# Antibody Fv variants against ribosomal protein mL67

The target was mL67 (Mhr1), a protein of the large mitochondrial ribosomal subunit of Schizosaccharomyces pombe. The site combined several helices with adjoining loops, and the binder was an antibody Fv made of VH and VL chains.

Target sequence: MLEKNKYLYIFRHIQTNQVLLSQGNVLKKTALFQLPYPLQKPVAPNGMRPAKLRKDHWVPLLKVEFPNESMFQSVFMQLLNYRKYRSVQPLTSDLLKLPIPVRRRKIMRQEVPNTIADLADILNKEKFPENSVRLQLSDKSDSEYADWPPSVQIDSEEIKLSRGFREKTTVDEAR

Starting design: VH: QVTLKESGPTLVKPTQTLTLTCTFSGFSLYKAGVGVAWIRQPPGKALEWLAHIYWDDDKRYYPALKNRLTITKDTSKNQVVLTMTNMDPVDTATYYCARLRWFNSSGYFDYWGQGTLVTVSS VL: EIVLTQSPDFQSVTPKEKVTITCRASQSINYYIHWYQQKPDQYPKLLIKYASDSFSGVPSRFSGSGSGTDFTLTINSLEAEDAATYYCQQYDSEPLTFGQGTKVEIK

The predicted pose of the binder on its target:
């Protein structure tokens, strides 16, 4: 409880591919505020906010360990700002020509690659020490969405979806 | 490291069909938001987009050339192929393949091949 | 088809001076414009995406601005290696189009 957080957790929705940013390895209901309000109009870039959190609908996408809390907070806030900026931008003329259901699906399918690219863009612009940021993905091929700076060490082991972000503790390994 | 490289004939006679192959590495066409495009540049002139193919096999062509162009991919070989029929001397250009990143509702070309000069003359 | 018109076509500039290149779209493209640098006998390289977002590894002297129909690429202190032709490109709607280019030389 008193330990300062240096971990970023990102979740993906199993059906819509929407993304939620989290400071904890388990989503809180307040994370839903990152999604736009429910709308009956054309879909916003991030889709609609559901009424309640269905934790079984959100699976791990990636986890990042930063050297300290200050670096985590800086990156976390920048990621949130990237998402806000994108959500208020006009859609392209080509997207506006699509039927609303098709447009909505196409926009939501971009949340995963957009989020990963945003993370890498922030890390490339920050001057972190070499190998100081550890990245673990649920699907290692998702690293292809971006070019990573020397500061990022990509973990060879994928996050197992059946276990979520939870990891065994040293207590669990005690005899 | 992302790399792309164009291969194919450098000299083509008028009316013949040009086939160019883009071989790339450091990324795959299985992931959403990725495509490969062909762009040409006539000597001393501006860049012209010709066609691109997305990871989901969605294909786009420059409208005026649509009847002459075919783009295909072999994802397992990391290759994209452009075929252009009925070549004419005005089609003499350097042909580039480039990676298309389609994020945030728009697309840009972040990595390019070296290009291959294709000369069309009798 | 969206036409992108760059200005000027050519600039000869003393080192360390500011370079300004404009790109005007024939209709609004919001911020869906990207900038490329092509050095002599080389392939193009991405500089700026989405009007103002610098691509990885691009020197901080390069910046982009604008929205709607009028866009600007700025080099705030020209270096010798910046001699190149610069292109803007839109993908607000197909077909994807490029500007005619602006050639920058060192005086």

The site spanned three stretches of the target, roughly Y82 to K97, Q110 to K125 and E144 to D147. Numbering here runs sequentially along each chain and follows no antibody scheme. All structures and binding outcomes were computed, and none was measured. Each candidate was made from the best design so far, called the baseline, and compared with it.

## 1. VL N30->Y

VL N30, in CDR-L1, rested against target P90 and was mutated to tyrosine. Of the two designs, the baseline was predicted to be by far the better binder.

The candidate could not be placed reliably on the target. One possible reason was that an aromatic ring needed more room than this loop allowed. The mutation was dropped.

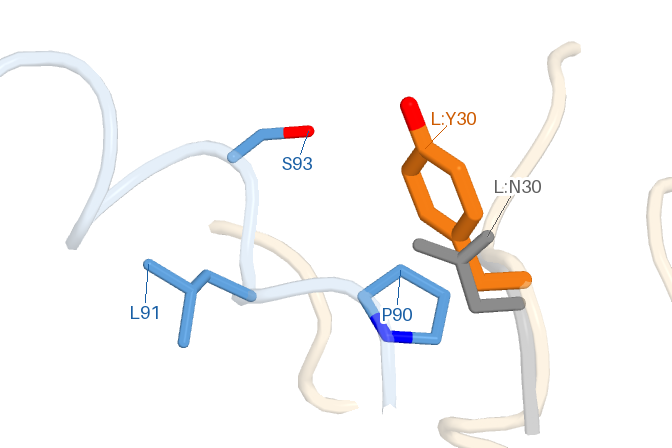
VL N30->Y beside target P90, L91 and S93, with the old side chain in gray, the new one in orange and target residues in blue. The close-ups each come from a single predicted structure, whose polar contacts are dashed; a bond that most other predictions lack is treated as absent in the text.

## 2. VH N104->D

VH N104, in CDR-H3, lay against target R86 and hydrogen-bonded to it, while its backbone bonded to target N114. The aspartate variant behaved in the model as a severely compromised binder.

No dependable pose emerged. Aspartate might seem a good partner for arginine, but it removed the amide's hydrogen-bond donor and added a charge near an acidic target helix, either of which could have hurt. Asparagine stayed.

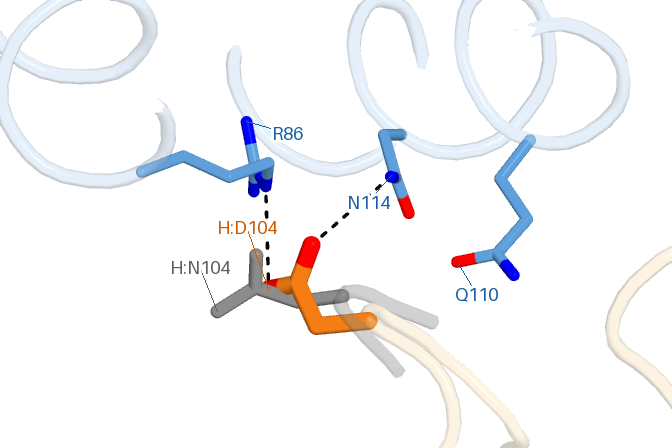
VH N104->D with target R86, Q110 and N114.

## 3. VL N30->G

VL N30, the neighbour of target P90, was next mutated to glycine. With this change, the Fv was expected to bind much more tightly.

VL G30 only grazed the proline, but VL Y31 now leaned on target Y85, VH R99 formed a salt bridge with target D147, and VH K31 met target E144. VH lost a salt bridge to target D139 and backbone hydrogen bonds to target E144 and Y145. Glycine's small size or flexibility probably let the Fv settle differently. This candidate became the baseline.

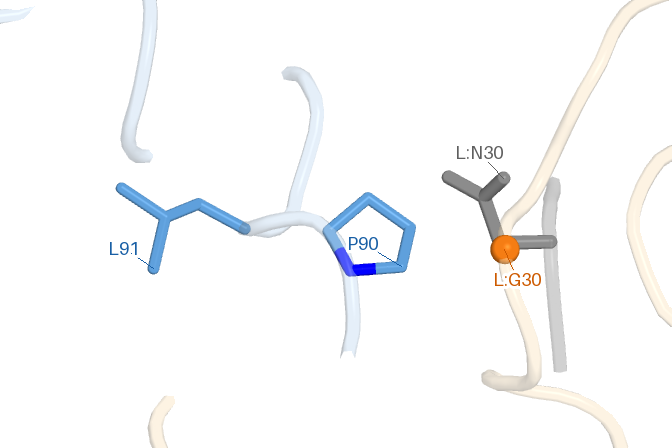
VL N30->G with target P90 and L91.

## 4. VL D53->Y

VL D53, in CDR-L2, formed a salt bridge with target K125 but sat near the like charge of target D121. The tyrosine variant was predicted to engage the target far less strongly than the baseline did.

VL Y53 lay against target Y82 and hydrogen-bonded to it and to D121. However, the pose shifted, and VH N104 lost its packing against target R86. Fitting the large ring may have cost more than its bonds repaid. The baseline stood.

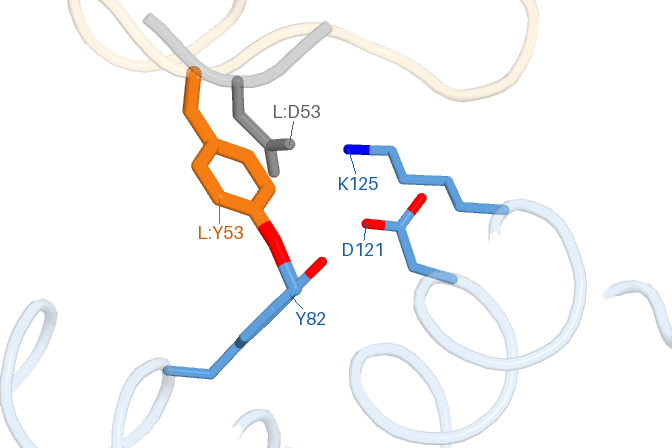
VL D53->Y with target Y82, D121 and K125.

## 5. VL D92->R

VL D92, in CDR-L3, touched target T92 and S93, hydrogen-bonded to S93, and paired backbone to backbone with target S93 and D94. When arginine was introduced, the prediction was much looser binding.

Without a trustworthy pose, contacts could not explain the result. A long, positive side chain may have disturbed the close backbone pairing. The mutation was not kept.

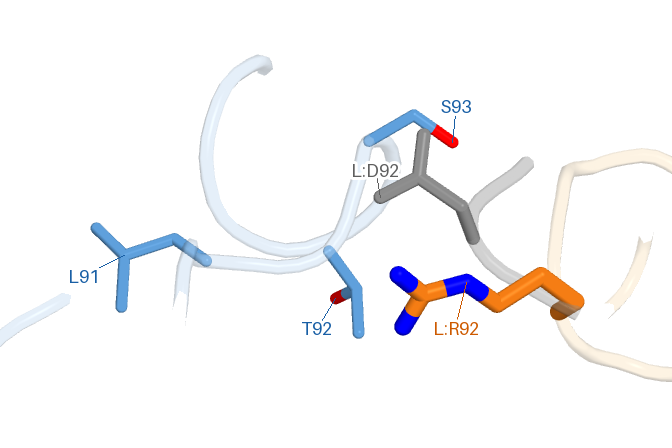
VL D92->R with target L91, T92 and S93.

## 6. VL Y32->T

VL Y32, in CDR-L1, hydrogen-bonded to the backbone of target P90 and covered target L91 and T92. With threonine in its place, computed recognition of the target deteriorated sharply.

The candidate's placement was uncertain. Threonine retained a hydroxyl, but probably lacked the reach and broad surface that suited tyrosine to this loop. Tyrosine stayed.

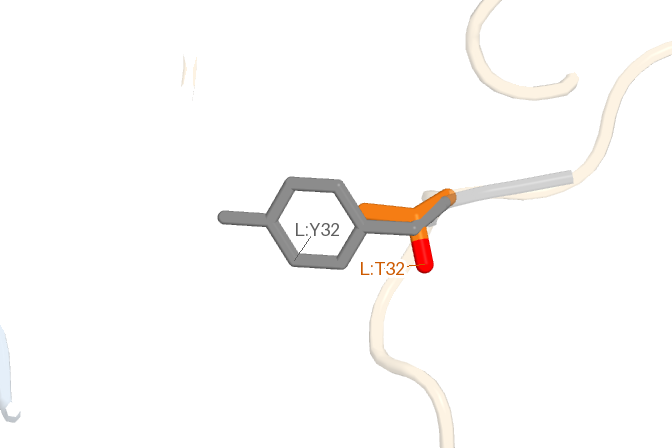
VL Y32->T, with the old binder laid onto the new pose and no target residue near enough to draw.

## 7. VL S93->V

VL S93, in CDR-L3, hydrogen-bonded to target D94 and was mutated to valine. Between candidate and baseline, the predicted binding advantage went heavily to the baseline.

The model found no convincing arrangement. Valine offered no hydroxyl to the aspartate, and its branched side chain may also have crowded the loop. Serine was retained.

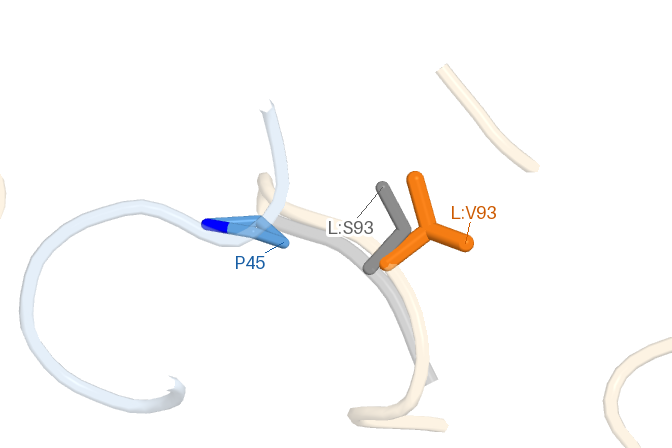
VL S93->V with target P45, the old binder laid onto the new pose.

## 8. VL D53->S

VL D53, close to both target D121 and K125, was mutated to serine. The variant behaved in the model as a binder about equivalent to the baseline.

VL S53 hydrogen-bonded to target K125, and VH W102 and N104 gained contacts with target Q110. Relief of the repulsion from target D121 plausibly offset the lost salt bridge. The baseline was unchanged.

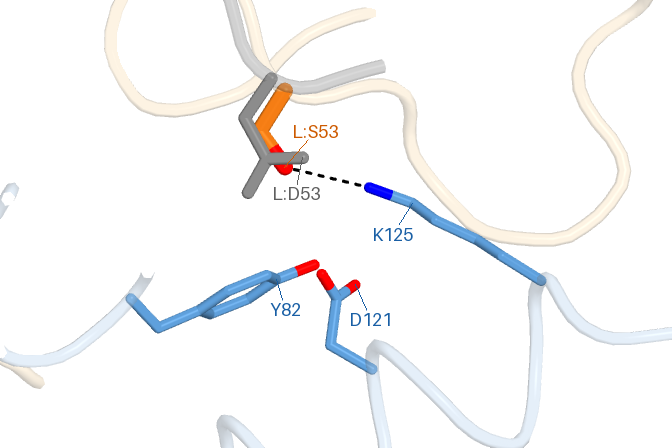
VL D53->S with target Y82, D121 and K125.

## 9. VL D53->N

The same VL aspartate, paired with target K125 beside target D121, was mutated to asparagine. With this mutation, the Fv was expected to bind more tightly.

VL N53 hydrogen-bonded to both residues. A neutral amide can donate to a carboxylate and accept from a lysine, so it probably served the pair more fully than serine, without tyrosine's bulk. The mutation joined VL G30 in the baseline.

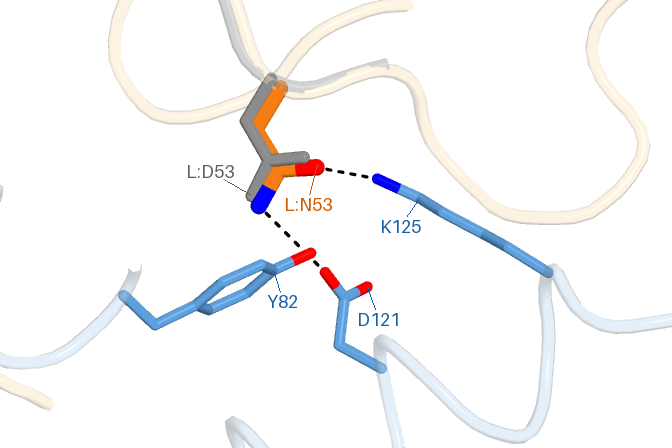
VL D53->N with target Y82, D121 and K125.

## 10. VH F103->H and VL D92->Y

This candidate put histidine at VH F103, a CDR-H3 residue touching target A117, and tyrosine at VL D92, which contacted target T92 through D94. It was predicted to engage the target about as strongly as the baseline did.

VH H103 met target N114 and hydrogen-bonded to target D118. VL Y92 kept the backbone pairing with target S93 but lost that with D94, and VL S93 also lost its bond to target D94. Gains and losses may have cancelled, although neither mutation was tested alone. Neither was carried forward.

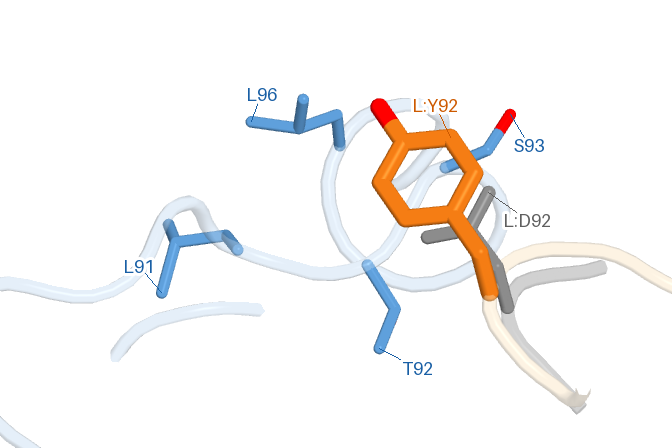
VL D92->Y with target L91, T92, S93 and L96.

## 11. VH A32->W and VL Q27->Y

VH A32, in CDR-H1, touched target Y145, while VL Q27, in CDR-L1, only brushed target S93. When they became tryptophan and tyrosine, respectively, predicted binding held roughly steady.

VH W32 spread over target Q110, P113, Y145 and R175. VL Y27 made no lasting contact, and VL S93 lost its bond to target D94. The contacts did not clearly explain why the wider packing brought no net benefit. Both mutations were dropped.

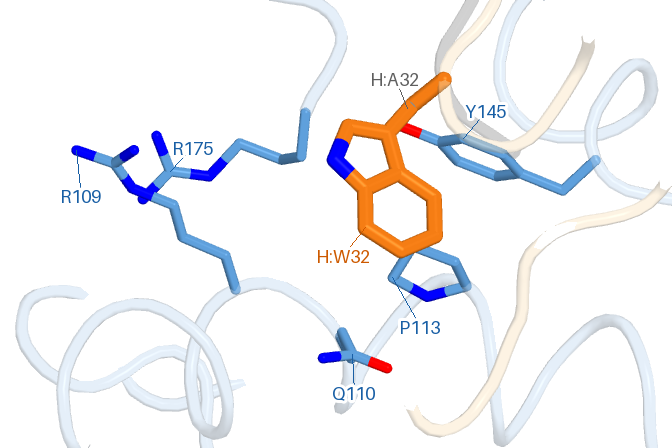
VH A32->W with target R109, Q110, P113, Y145 and R175.

## 12. VH A32->Y and VH F103->Y

Tyrosines replaced both VH A32, against target Y145, and VH F103, against target A117. With the pair in place, computed recognition improved.

VH Y32 touched target P113 as well as Y145. VH Y103 nestled among target R86, N114, A117 and D118, hydrogen-bonding to R86 and D118, while VH K31 let go of target S141. A hydroxyl between opposite charges and extra ring packing could both have helped, so neither mutation could be credited alone. Both entered the baseline.

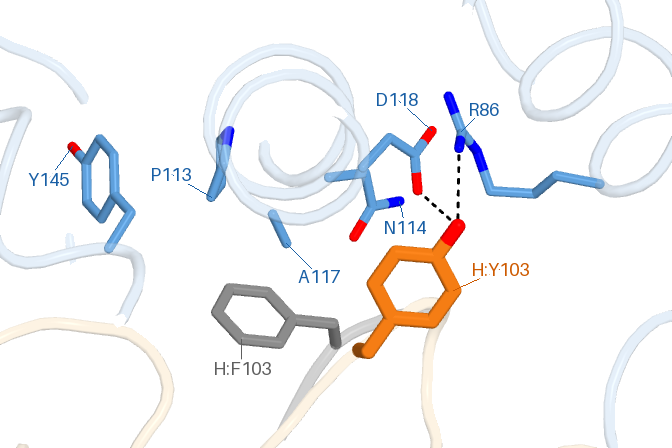
VH F103->Y with target R86, P113, N114, A117, D118 and Y145.

## 13. VL Y31->H

VL Y31, in CDR-L1, lay against target Y85 and Q89 and was mutated to histidine. Neither candidate nor baseline was predicted to be the clearly better binder.

VL H31 kept both contacts and added a hydrogen bond to target Y85. Elsewhere, VH K31 gained a salt bridge with target D147, while VH Y103 lost packing against target R86. The smaller ring apparently did much the same job. Tyrosine stayed.

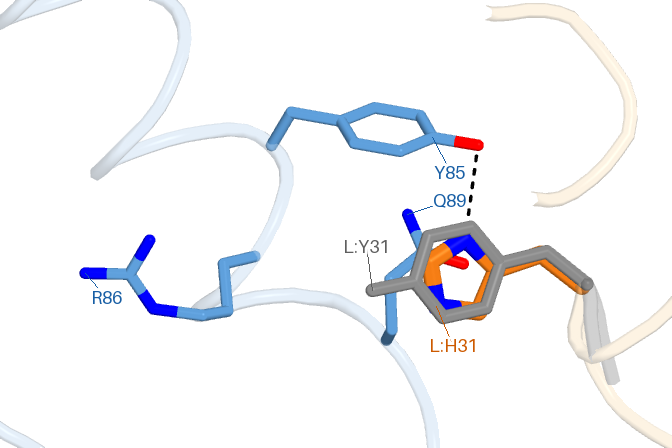
VL Y31->H with target Y85, R86 and Q89.

## 14. VL D92->S

VL D92, hydrogen-bonded to target S93 and D94, was mutated to serine. The variant behaved as a binder on a par with the baseline in the prediction.

VL S92 preserved those hydrogen bonds, though not the packing against target T92 and S93. This suggested that the position did not require a negative charge. The baseline was retained.

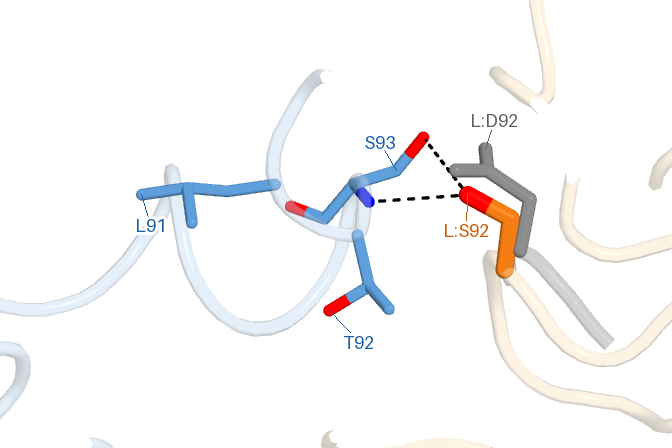
VL D92->S with target L91, T92 and S93.

## Best design

Candidate 12 was the best overall, carrying VL N30->G, VL D53->N, VH A32->Y and VH F103->Y. It was predicted to bind far better than the starting design, and its interface was modelled with confidence.

Final sequence: VH: QVTLKESGPTLVKPTQTLTLTCTFSGFSLYKYGVGVAWIRQPPGKALEWLAHIYWDDDKRYYPALKNRLTITKDTSKNQVVLTMTNMDPVDTATYYCARLRWYNSSGYFDYWGQGTLVTVSS VL: EIVLTQSPDFQSVTPKEKVTITCRASQSIGYYIHWYQQKPDQYPKLLIKYASNSFSGVPSRFSGSGSGTDFTLTINSLEAEDAATYYCQQYDSEPLTFGQGTKVEIK

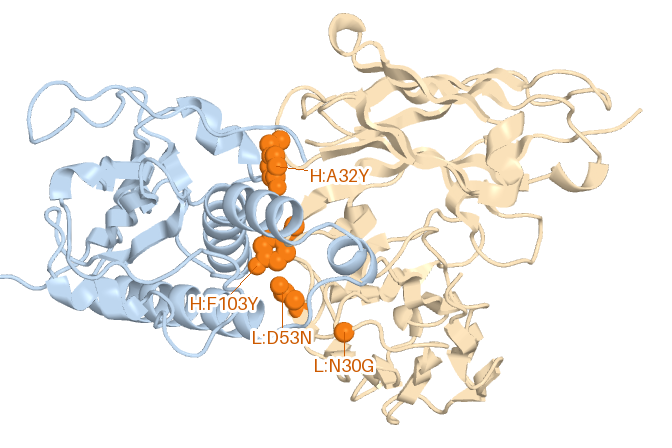
The whole final complex, with the target in pale blue, the binder in pale orange and side chains that differ from the start as orange spheres.

## What this target wants from a binder

Along target P90 to D94, the predictions favored glycine at VL 30, a ring at VL 31, tyrosine at VL 32 and serine at VL 93. VL 92 appeared to work largely through backbone pairing, with aspartate or serine serving about equally.

Where the target offered opposite charges side by side, the favored designs bridged them with neutral polar groups: VL N53 at target D121 and K125, and VH Y103 at target R86 and D118. The latter was assessed only together with VH Y32, which covered target P113 and Y145. VH N104 held against target R86, and VH R99 and R101 supplied positive partners for target D147.

The predictions argued against tyrosine at VL 30 or 53, threonine at VL 32, arginine at VL 92, valine at VL 93 and aspartate at VH 104. Added contacts alone did not ensure better predicted binding.